Recognition of a DUF1801 domain-containing protein by a designed minibinder

The target was a DUF1801 domain-containing protein from an Anaerolineales bacterium.

Target sequence: MTDTFEEVLAASSPQVAALARQARALIQDVMPNVVEVVWPTQRMVGYGVGPKKLSEQFCYIGPFKKHINLGFYYGSDLPDPQNLLEGSGQTMRHIKISQPDQLENPAVRDLIVAASKHLPKLKNT

Starting binder sequence: SREARRLLNELSELFDEVKNSDDPRKAAEVFEETVQFSITYIDEYKRGEIDDEEFIERARDSIREIRRLLNQ

Modelled complex:
């Protein structure tokens, strides 16, 4: 694989790279056999059961200069009692993560779990 | 900056072109692949959460990809 997770982070600061690796580990903990796909034009790494963004992926990691976005393709459909999700897209939402302790919030893991379970409904339609 | 404003205007025009496409399947594809992601960093730029350099870099990438998809 020529477009790896680490290649997406090559230009990132050590702090942003560490956040991205922490988010990746959390996603892998929720779904240990998750399929990872790099999207170089959008500068993101997608996660799901296959390479198709809206039908097979449930979340993504997008590194920025000073933070990462942990994104959810159908974030508008997810339960978000702590109001962590941001975004003005039709369905896509994200969490802006600039500090490691944000990824330790159990509500973040709950969103990843909910997103991963939402994915089978989309594949059946 | 002047370049950032110019790129914001170009993105707005491209988003309108996608929205007004007479090919609804292509319009949905372009939105799914690019426009949806572009809204995120545009919003962050407008809030001051990313700087001009980062916005300009991402905007140029998005414009190139949107135009590529529209020309398929």
């Amino acid at each position: 694989m020529t477009d790896t997770f680490e290649e997406v982070l090559a230009a990132s600061s050590p702090q942003v790279a560490a956040l991205a690796r922490q988010a990746r580990a959390l996603i892998q903990d929720v779904m240990p056999n998750v399929v990872e796909v790099v999207w170089p034009t959008q500068r993101m790494v997608g996660y799901g059961v296959g390479p198709k963004k809206l039908s097979e992926q449930f979340c993504y990691i997008g590194p920025f200069k000073k933070h990462i976005n942990l994104g959810f393709y159908y974030g508008s459909d997810l339960p978000d009692p702590q109001n962590l999700l941001e975004g003005s897209g039709q369905t896509m939402r994200h969490i802006k993560i600039s500090q490691p302790d944000q990824l330790e919030n159990p509500a973040v893991r709950d969103l990843i779990v909910a997103a991963s379970k939402h994915l089978p409904k989309l594949k059946n339609t | 900056s002047r370049e950032a404003r110019r790129l914001l205007n170009e993105l707005s025009e491209l988003f309108d072109e996608v929205k007004n496409s007479d090919d609804p399947r292509k319009a949905a594809e372009v939105f799914e692949e690019t426009v949806q992601f572009s809204i995120t960093y545009i919003d962050e730029y407008k809030r001051g959460e990313i700087d001009d350099e980062e916005f300009i870099e991402r905007a140029r990438d998005s414009i190139r990809e949107i135009r590529r998809l529209l020309n398929q």

All structures and binding outcomes described here were predicted by computation, and none came from an assay.

Mutant 1. The binder replacement modeled was p.Arg58His, and it appeared to impair binding. In the starting design, Arg58 of helix 3 lay against target Arg43 and Phe64 and hydrogen-bonded to the backbone of target Pro63. Histidine may have been too short to do the same, although the mutant could not be placed reliably on the target. The starting design remained the current lead.

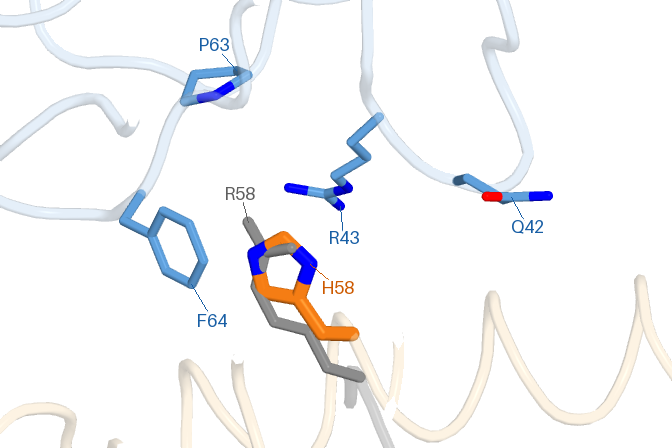
The p.Arg58His site, with the old side chain gray, the new one orange, and target Gln42, Arg43, Pro63 and Phe64 blue. Throughout, dashed lines are the polar contacts of just the one model drawn; the discussion ignores those that don't recur across predictions.

Mutant 2. By prediction, p.Thr40Val made the binder neither tighter nor looser than the current lead. Thr40, on helix 2, only grazed target Asn69, Met92 and His94, and the similarly sized valine still grazed Asn69 and Met92. The threonine hydroxyl therefore seemed to contribute little. The replacement was not kept.

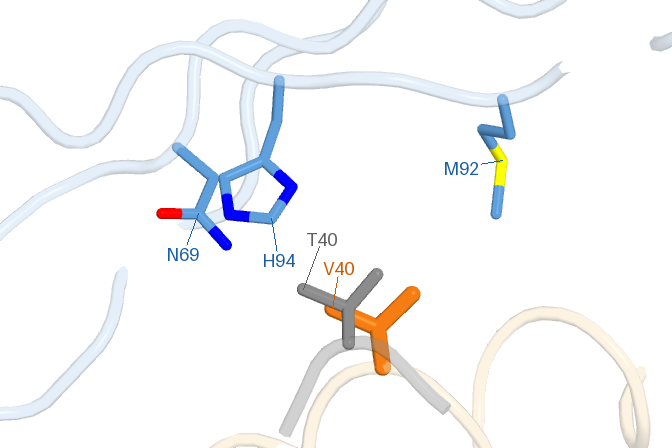
The p.Thr40Val site with target Asn69, Met92 and His94.

Mutant 3. Predicted affinity for p.Glu32Trp with p.Glu44Asp, both on helix 2, was essentially unaltered. Trp32 retained the contact with target Leu54 and spread onto Tyr74 and Thr91. The shorter Asp44 kept hydrogen bonds to target Asn69 and His94, lost that to His67, and gained a salt bridge with Lys96 while lying near the like-charged Glu86. Gains and costs may have cancelled, and neither replacement was adopted.

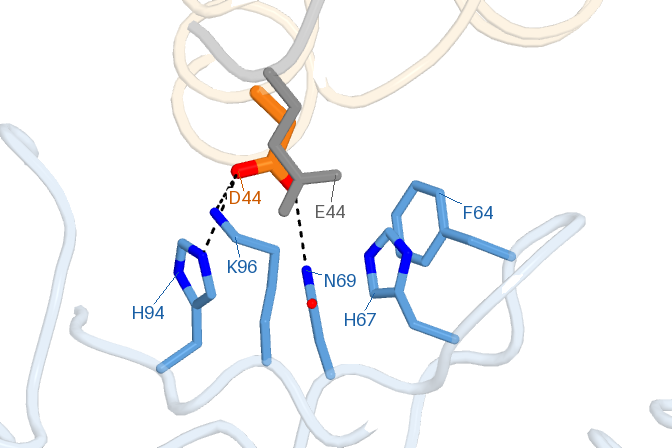
The p.Glu44Asp site with target His67, Asn69, His94 and Lys96.

Mutant 4. Modeled together, p.Phe31Asp, p.Phe37Leu, p.Glu57Arg and p.Arg58Ile appeared to impair binding severely. No dependable complex emerged. In the current lead, binder Phe37 nestled among target residues including Met44, Tyr60 and Tyr73, and binder Glu57 paired with target Arg43. A smaller side chain at 37, a reversed charge at 57 or the loss of Arg58 could each have mattered, whereas Phe31 had made no lasting contact. The set was discarded.

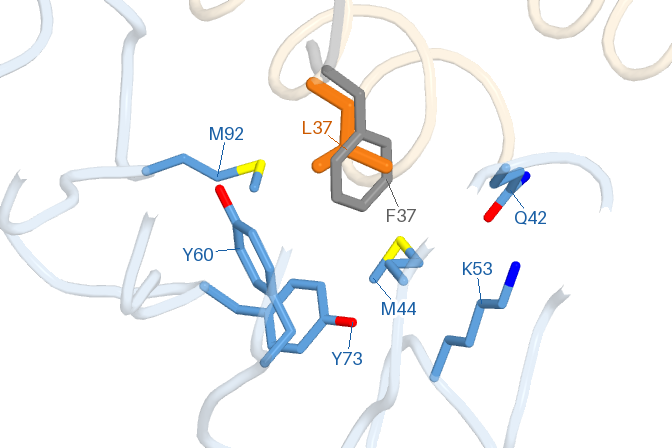
The p.Phe37Leu site with target Gln42, Met44, Lys53, Tyr60, Tyr73 and Met92.

Mutant 5. The replacement p.Glu33Tyr was predicted to give a tighter binder than the current lead. This helix 2 position gave up a salt bridge with target Lys53 and instead rested against target Trp39 and Leu54. Covering those hydrophobic side chains with an aromatic ring was probably worth more than the ion pair. The mutant became the current lead.

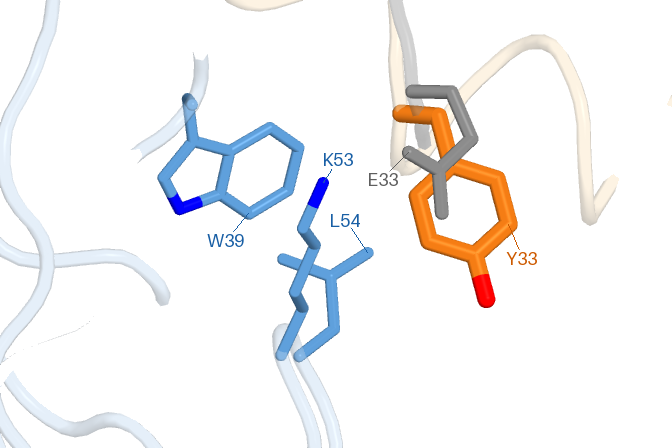
The p.Glu33Tyr site with target Trp39, Lys53 and Leu54.

Mutant 6. Computed affinity for p.Tyr33Gln with p.Arg58Ala was greatly compromised. The pair removed both the ring that covered target Trp39 and Leu54 and the long side chain that reached target Pro63 and Phe64. The binding arrangement was uncertain, and the two losses could not be weighed separately. Tyr33 and Arg58 stayed.

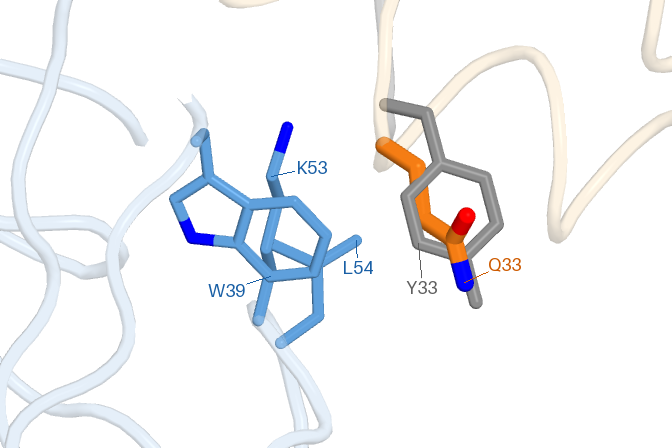
The p.Tyr33Gln site with target Trp39, Lys53 and Leu54.

Mutant 7. This model combined p.Glu32Lys, p.Glu44Phe, p.Asp51Glu and p.Glu65Gln, and binding appeared heavily impaired. Phenylalanine could not supply the hydrogen bonds from Glu44 to target His67, Asn69 and His94. Binder Glu32 and Glu65 had touched target Leu54 and Thr41, respectively, and Asp51 in the binder's loop had paired with target Lys65. With no trustworthy structure, the cause remained open, and the current lead stood.

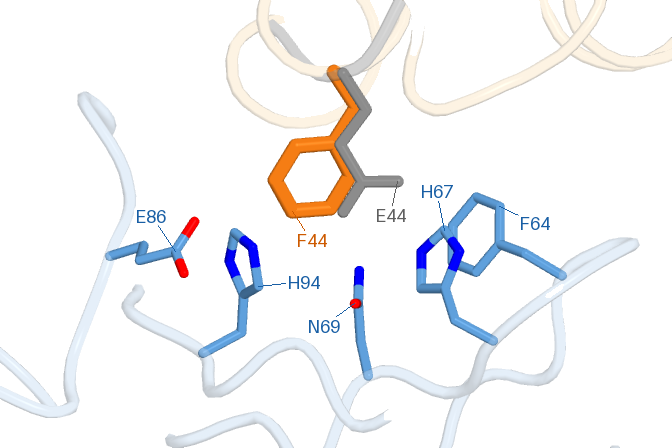
The p.Glu44Phe site, overlaid on the earlier design's pose, with target Phe64, His67, Asn69 and His94.

Mutant 8. Together, p.Thr34Ile, p.Gln36Ile, p.Phe37Asp and p.Glu44Val were predicted to tighten binding. All lay on helix 2. Ile36 exchanged hydrogen bonds around target Thr91 for packing against Lys53, Leu54 and Tyr73. Asp37 gave up much of the phenylalanine's packing but formed a salt bridge with target Lys53. Val44 traded the glutamate's hydrogen bonds for contact with target Phe64, while Ile34 only skimmed the surface. The helix seemed to have found a better match of polar and nonpolar partners, though no single replacement could be credited. All four entered the current lead.

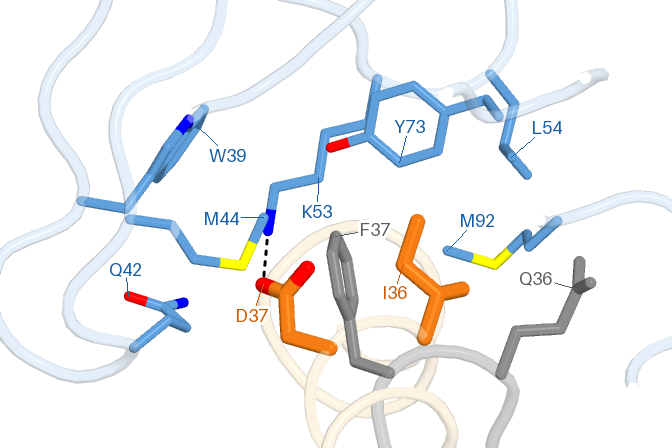
The p.Phe37Asp and p.Gln36Ile sites with target Gln42, Met44, Lys53, Leu54 and Tyr73.

Mutant 9. Predicted affinity for p.Asp61Tyr was severely compromised. Asp61, on helix 3, had formed a salt bridge with target Arg43. Tyrosine instead leaned on and hydrogen-bonded to target Thr41, which lost its contact with binder Glu65. The new contacts apparently could not make up for an acid beside Arg43, and Asp61 was retained.

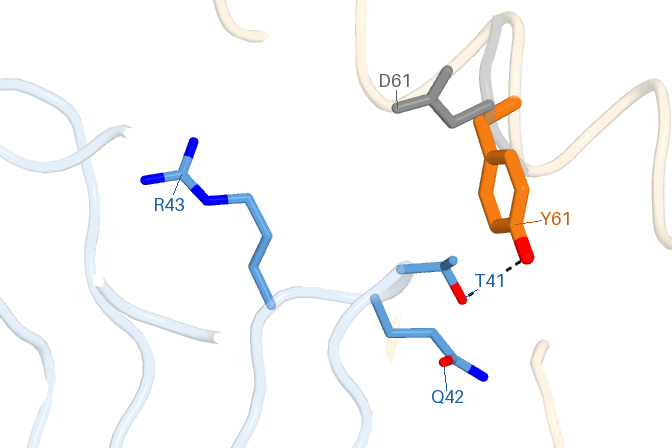
The p.Asp61Tyr site with target Thr41, Gln42 and Arg43.

Mutant 10. The pair modeled here was p.Glu49Gln and p.Glu54Trp, and it appeared to weaken binding greatly. Glu49, in the binder's loop, had engaged target His94 and Lys96. Glu54, on helix 3, had fitted against target Phe64 and Lys65 and hydrogen-bonded to the latter's backbone. Tryptophan may have been too bulky there, but no reliable complex was available to show it. Both replacements were dropped.

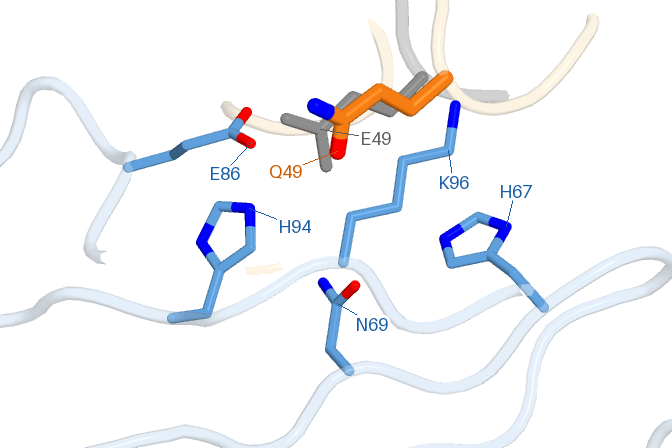
The p.Glu49Gln site, overlaid on the earlier design's pose, with target Glu86, His94 and Lys96.

Mutant 11. In the prediction, p.Glu57Leu with p.Glu65Leu gave a looser binder than the current lead. On helix 3, Glu57 had formed a salt bridge with target Arg43, and Glu65 had rested on target Thr41. The leucines made only glancing contact, suggesting that this polar patch offered them little in return. The glutamates were kept.

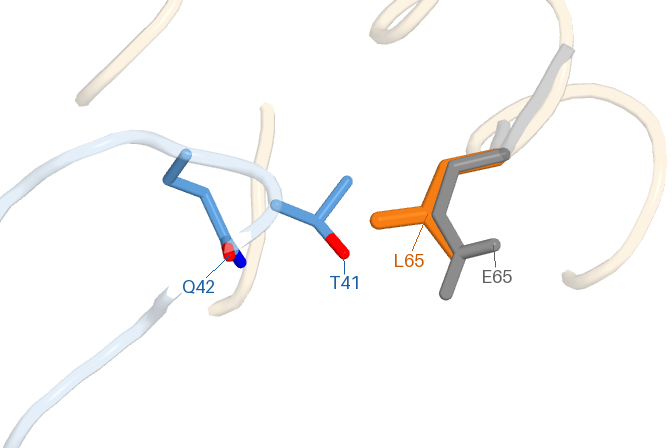
The p.Glu65Leu site with target Thr41 and Gln42.

Mutant 12. For p.Asp43Glu, p.Glu53Lys, p.Glu54Arg and p.Arg58Lys, computed affinity was greatly compromised. The binder sat differently on the target. Its residue 43 left target Ser88 for Trp39, and its residues 53, 54 and 58 held no persistent contact. Reversing two charges near target Lys65 plausibly disfavored the earlier arrangement, although that effect was not isolated. The current lead was unchanged.

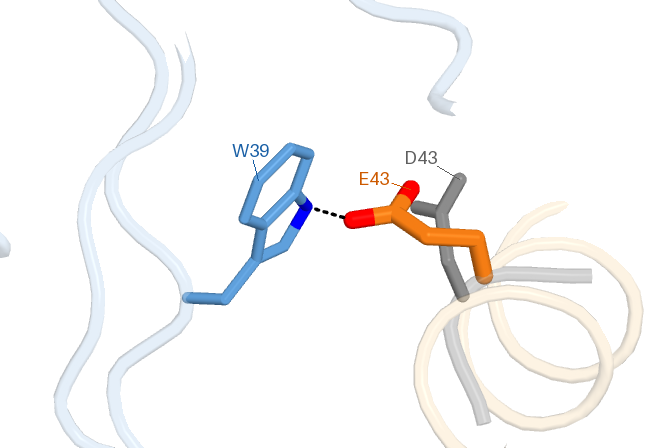
The p.Asp43Glu site with target Trp39, the old binder overlaid on the new pose.

Mutant 13. When p.Thr40Val and p.Ser62Leu were modeled together, they appeared to enhance binding. Val40 settled against target Tyr60 and Met92, which threonine had only brushed. On helix 3, Leu62 reached target Gln42, whereas serine had lacked a stable partner. Added packing was the likely benefit. Since p.Thr40Val had been neutral in the starting design, the gain could have come from Leu62, from valine's altered surroundings, or from both. This mutant became the current lead.

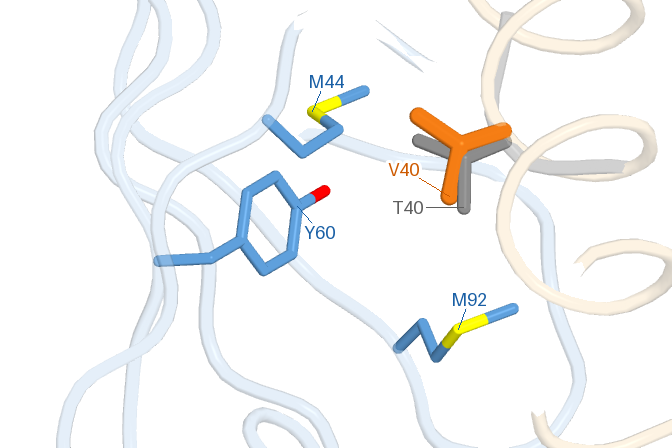
The p.Thr40Val site with target Met44, Tyr60 and Met92.

Mutant 14. With p.Glu32Arg, the binder was expected to hold about as tightly as the current lead. Glu32 had lain along target Lys52 and Lys53, hydrogen-bonding to the backbone of Lys53 and Leu54, and arginine kept only packing against Lys53. The contacts did not explain why these losses cost so little. Glu32 stayed.

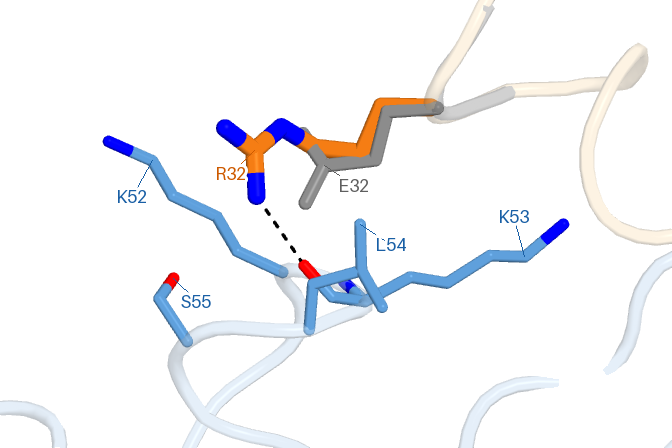
The p.Glu32Arg site with target Lys52, Lys53, Leu54 and Ser55.

Mutant 15. Predicted affinity for p.Asp37Leu with p.Arg58Trp fell steeply. Leu37 touched target Gln42 and Met44 but could not preserve the salt bridge with Lys53, and Trp58 lost the arginine's contact with target Arg43 without finding another. Either change could have been responsible, and neither was carried forward.

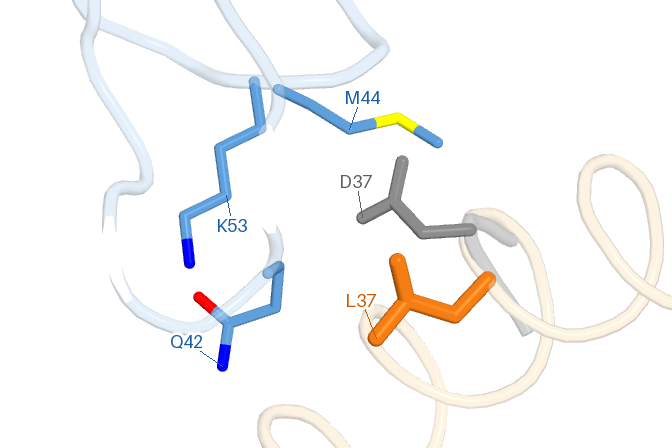
The p.Asp37Leu site with target Gln42, Met44 and Lys53.

Mutant 16. The model containing p.Phe31Tyr, p.Val44Leu, p.Arg47Lys and p.Glu54Asp indicated impaired binding. Arg47, on helix 2, had made a salt bridge with target Glu86 and a hydrogen bond to Ser88, and lysine kept neither. The shorter Asp54 held target Lys65 but no longer reached Phe64. Binder residues 31 and 44 kept their partners, so the changes at 47 and 54 seemed the likelier causes. The mutant was set aside.

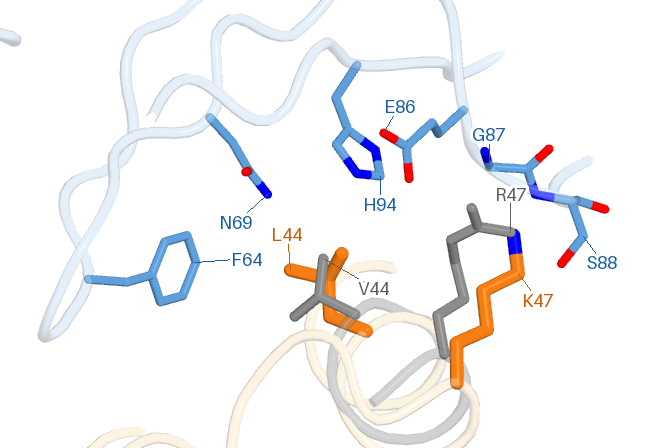
The p.Arg47Lys and p.Val44Leu sites with target Phe64, Glu86, Gly87 and Ser88.

Mutant 17. Relative to the current lead, p.Ile36Glu was predicted to loosen binding. Ile36 had fitted among target Leu54, Tyr73 and Met92, whereas glutamate held only Leu54. Binder Ile39 and Val40 also lost their respective contacts with target Met92 and Tyr60. A charged group was probably ill suited to this hydrophobic patch, and Ile36 was retained.

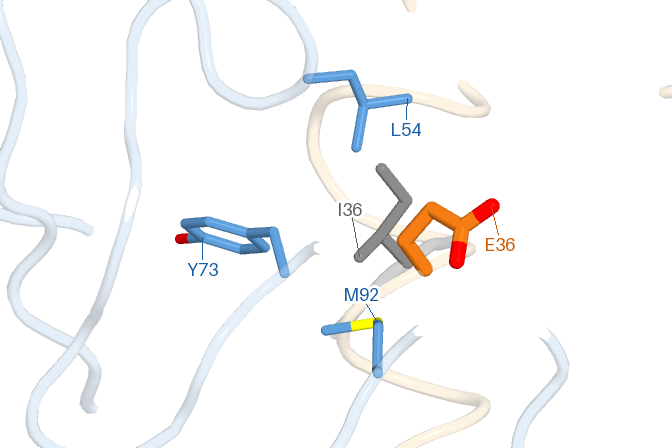
The p.Ile36Glu site with target Leu54, Tyr73 and Met92.

Mutant 18. Modeled affinity for p.Glu32Trp, p.Asp37Ile, p.Tyr41Asn and p.Arg58Thr was severely compromised. The set removed the acidic side chains beside target Lys53, the ring against target Met44 and Phe64, and the arginine alongside target Arg43. No credible placement was found, so their shares in the loss were unknown. The current lead stood.

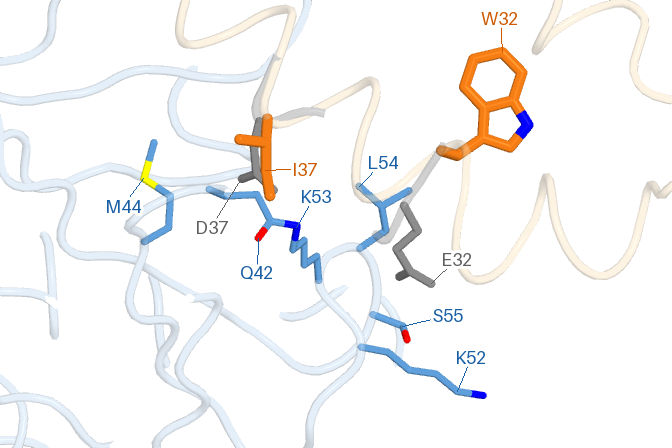
The p.Glu32Trp and p.Asp37Ile sites, overlaid on the earlier design's pose, with target Gln42, Met44, Lys53 and Leu54.

Mutant 19. What was modeled here was p.Tyr41Leu, and it appeared to leave binding unaffected. Tyr41, on helix 2, had contacted target Met44 and Phe64 and hydrogen-bonded to the backbone of Gln42, while leucine scarcely reached Phe64. New contacts from binder Asp37 to target Met44 and from binder Arg58 to target Phe64 may have compensated. The replacement was not adopted.

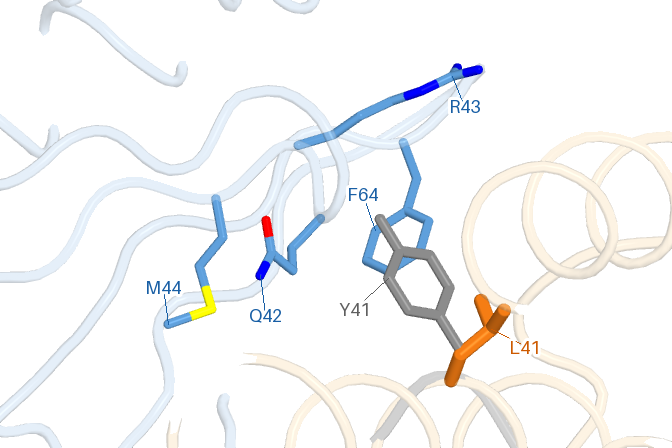
The p.Tyr41Leu site with target Gln42, Arg43, Met44 and Phe64.

The best design overall was mutant 13, which carried p.Glu33Tyr, p.Thr34Ile, p.Gln36Ile, p.Phe37Asp, p.Thr40Val, p.Glu44Val and p.Ser62Leu. Its interface was modeled with confidence, and its predicted binding was far better than that of the starting design.

Final binder sequence: SREARRLLNELSELFDEVKNSDDPRKAAEVFEYIVIDSIVYIDVYKRGEIDDEEFIERARDLIREIRRLLNQ

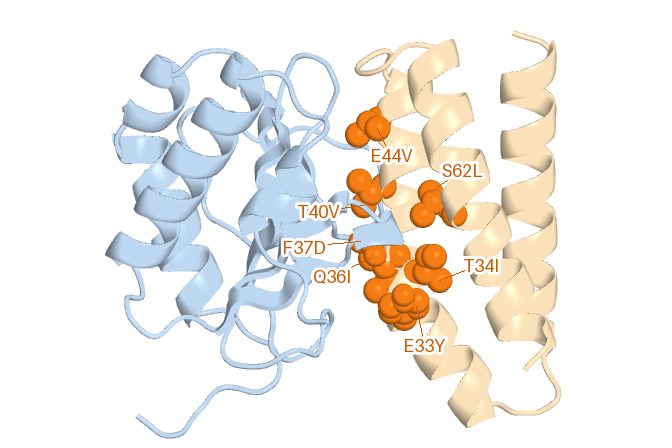
The whole final complex, with the target pale blue, the binder pale orange, and side chains that differ from the start as orange spheres.

Against this target, the predictions favored a largely nonpolar face on binder helix 2: an aromatic ring at 33 against target Trp39, isoleucine at 36 among target Leu54, Tyr73 and Met92, and valines at 40 and 44 against target Tyr60 and Phe64, respectively. Complementary charges accompanied it, with binder Asp37 paired to target Lys53 and binder Arg47 to target Glu86. On helix 3, they favored Glu54 beside target Phe64 and Lys65, Arg58 and an acid at 61 near target Arg43, and leucine at 62 against target Gln42. Single replacements supported the choices at 33, 36, 58 and 61, while the rest were inferred from combined changes.

Binder positions 32 and 41 tolerated arginine and leucine, respectively, without predicted gain. The predictions disfavored glutamate at 36, tyrosine at 61, and every mutant that replaced Arg58 or removed an acid from helix 3.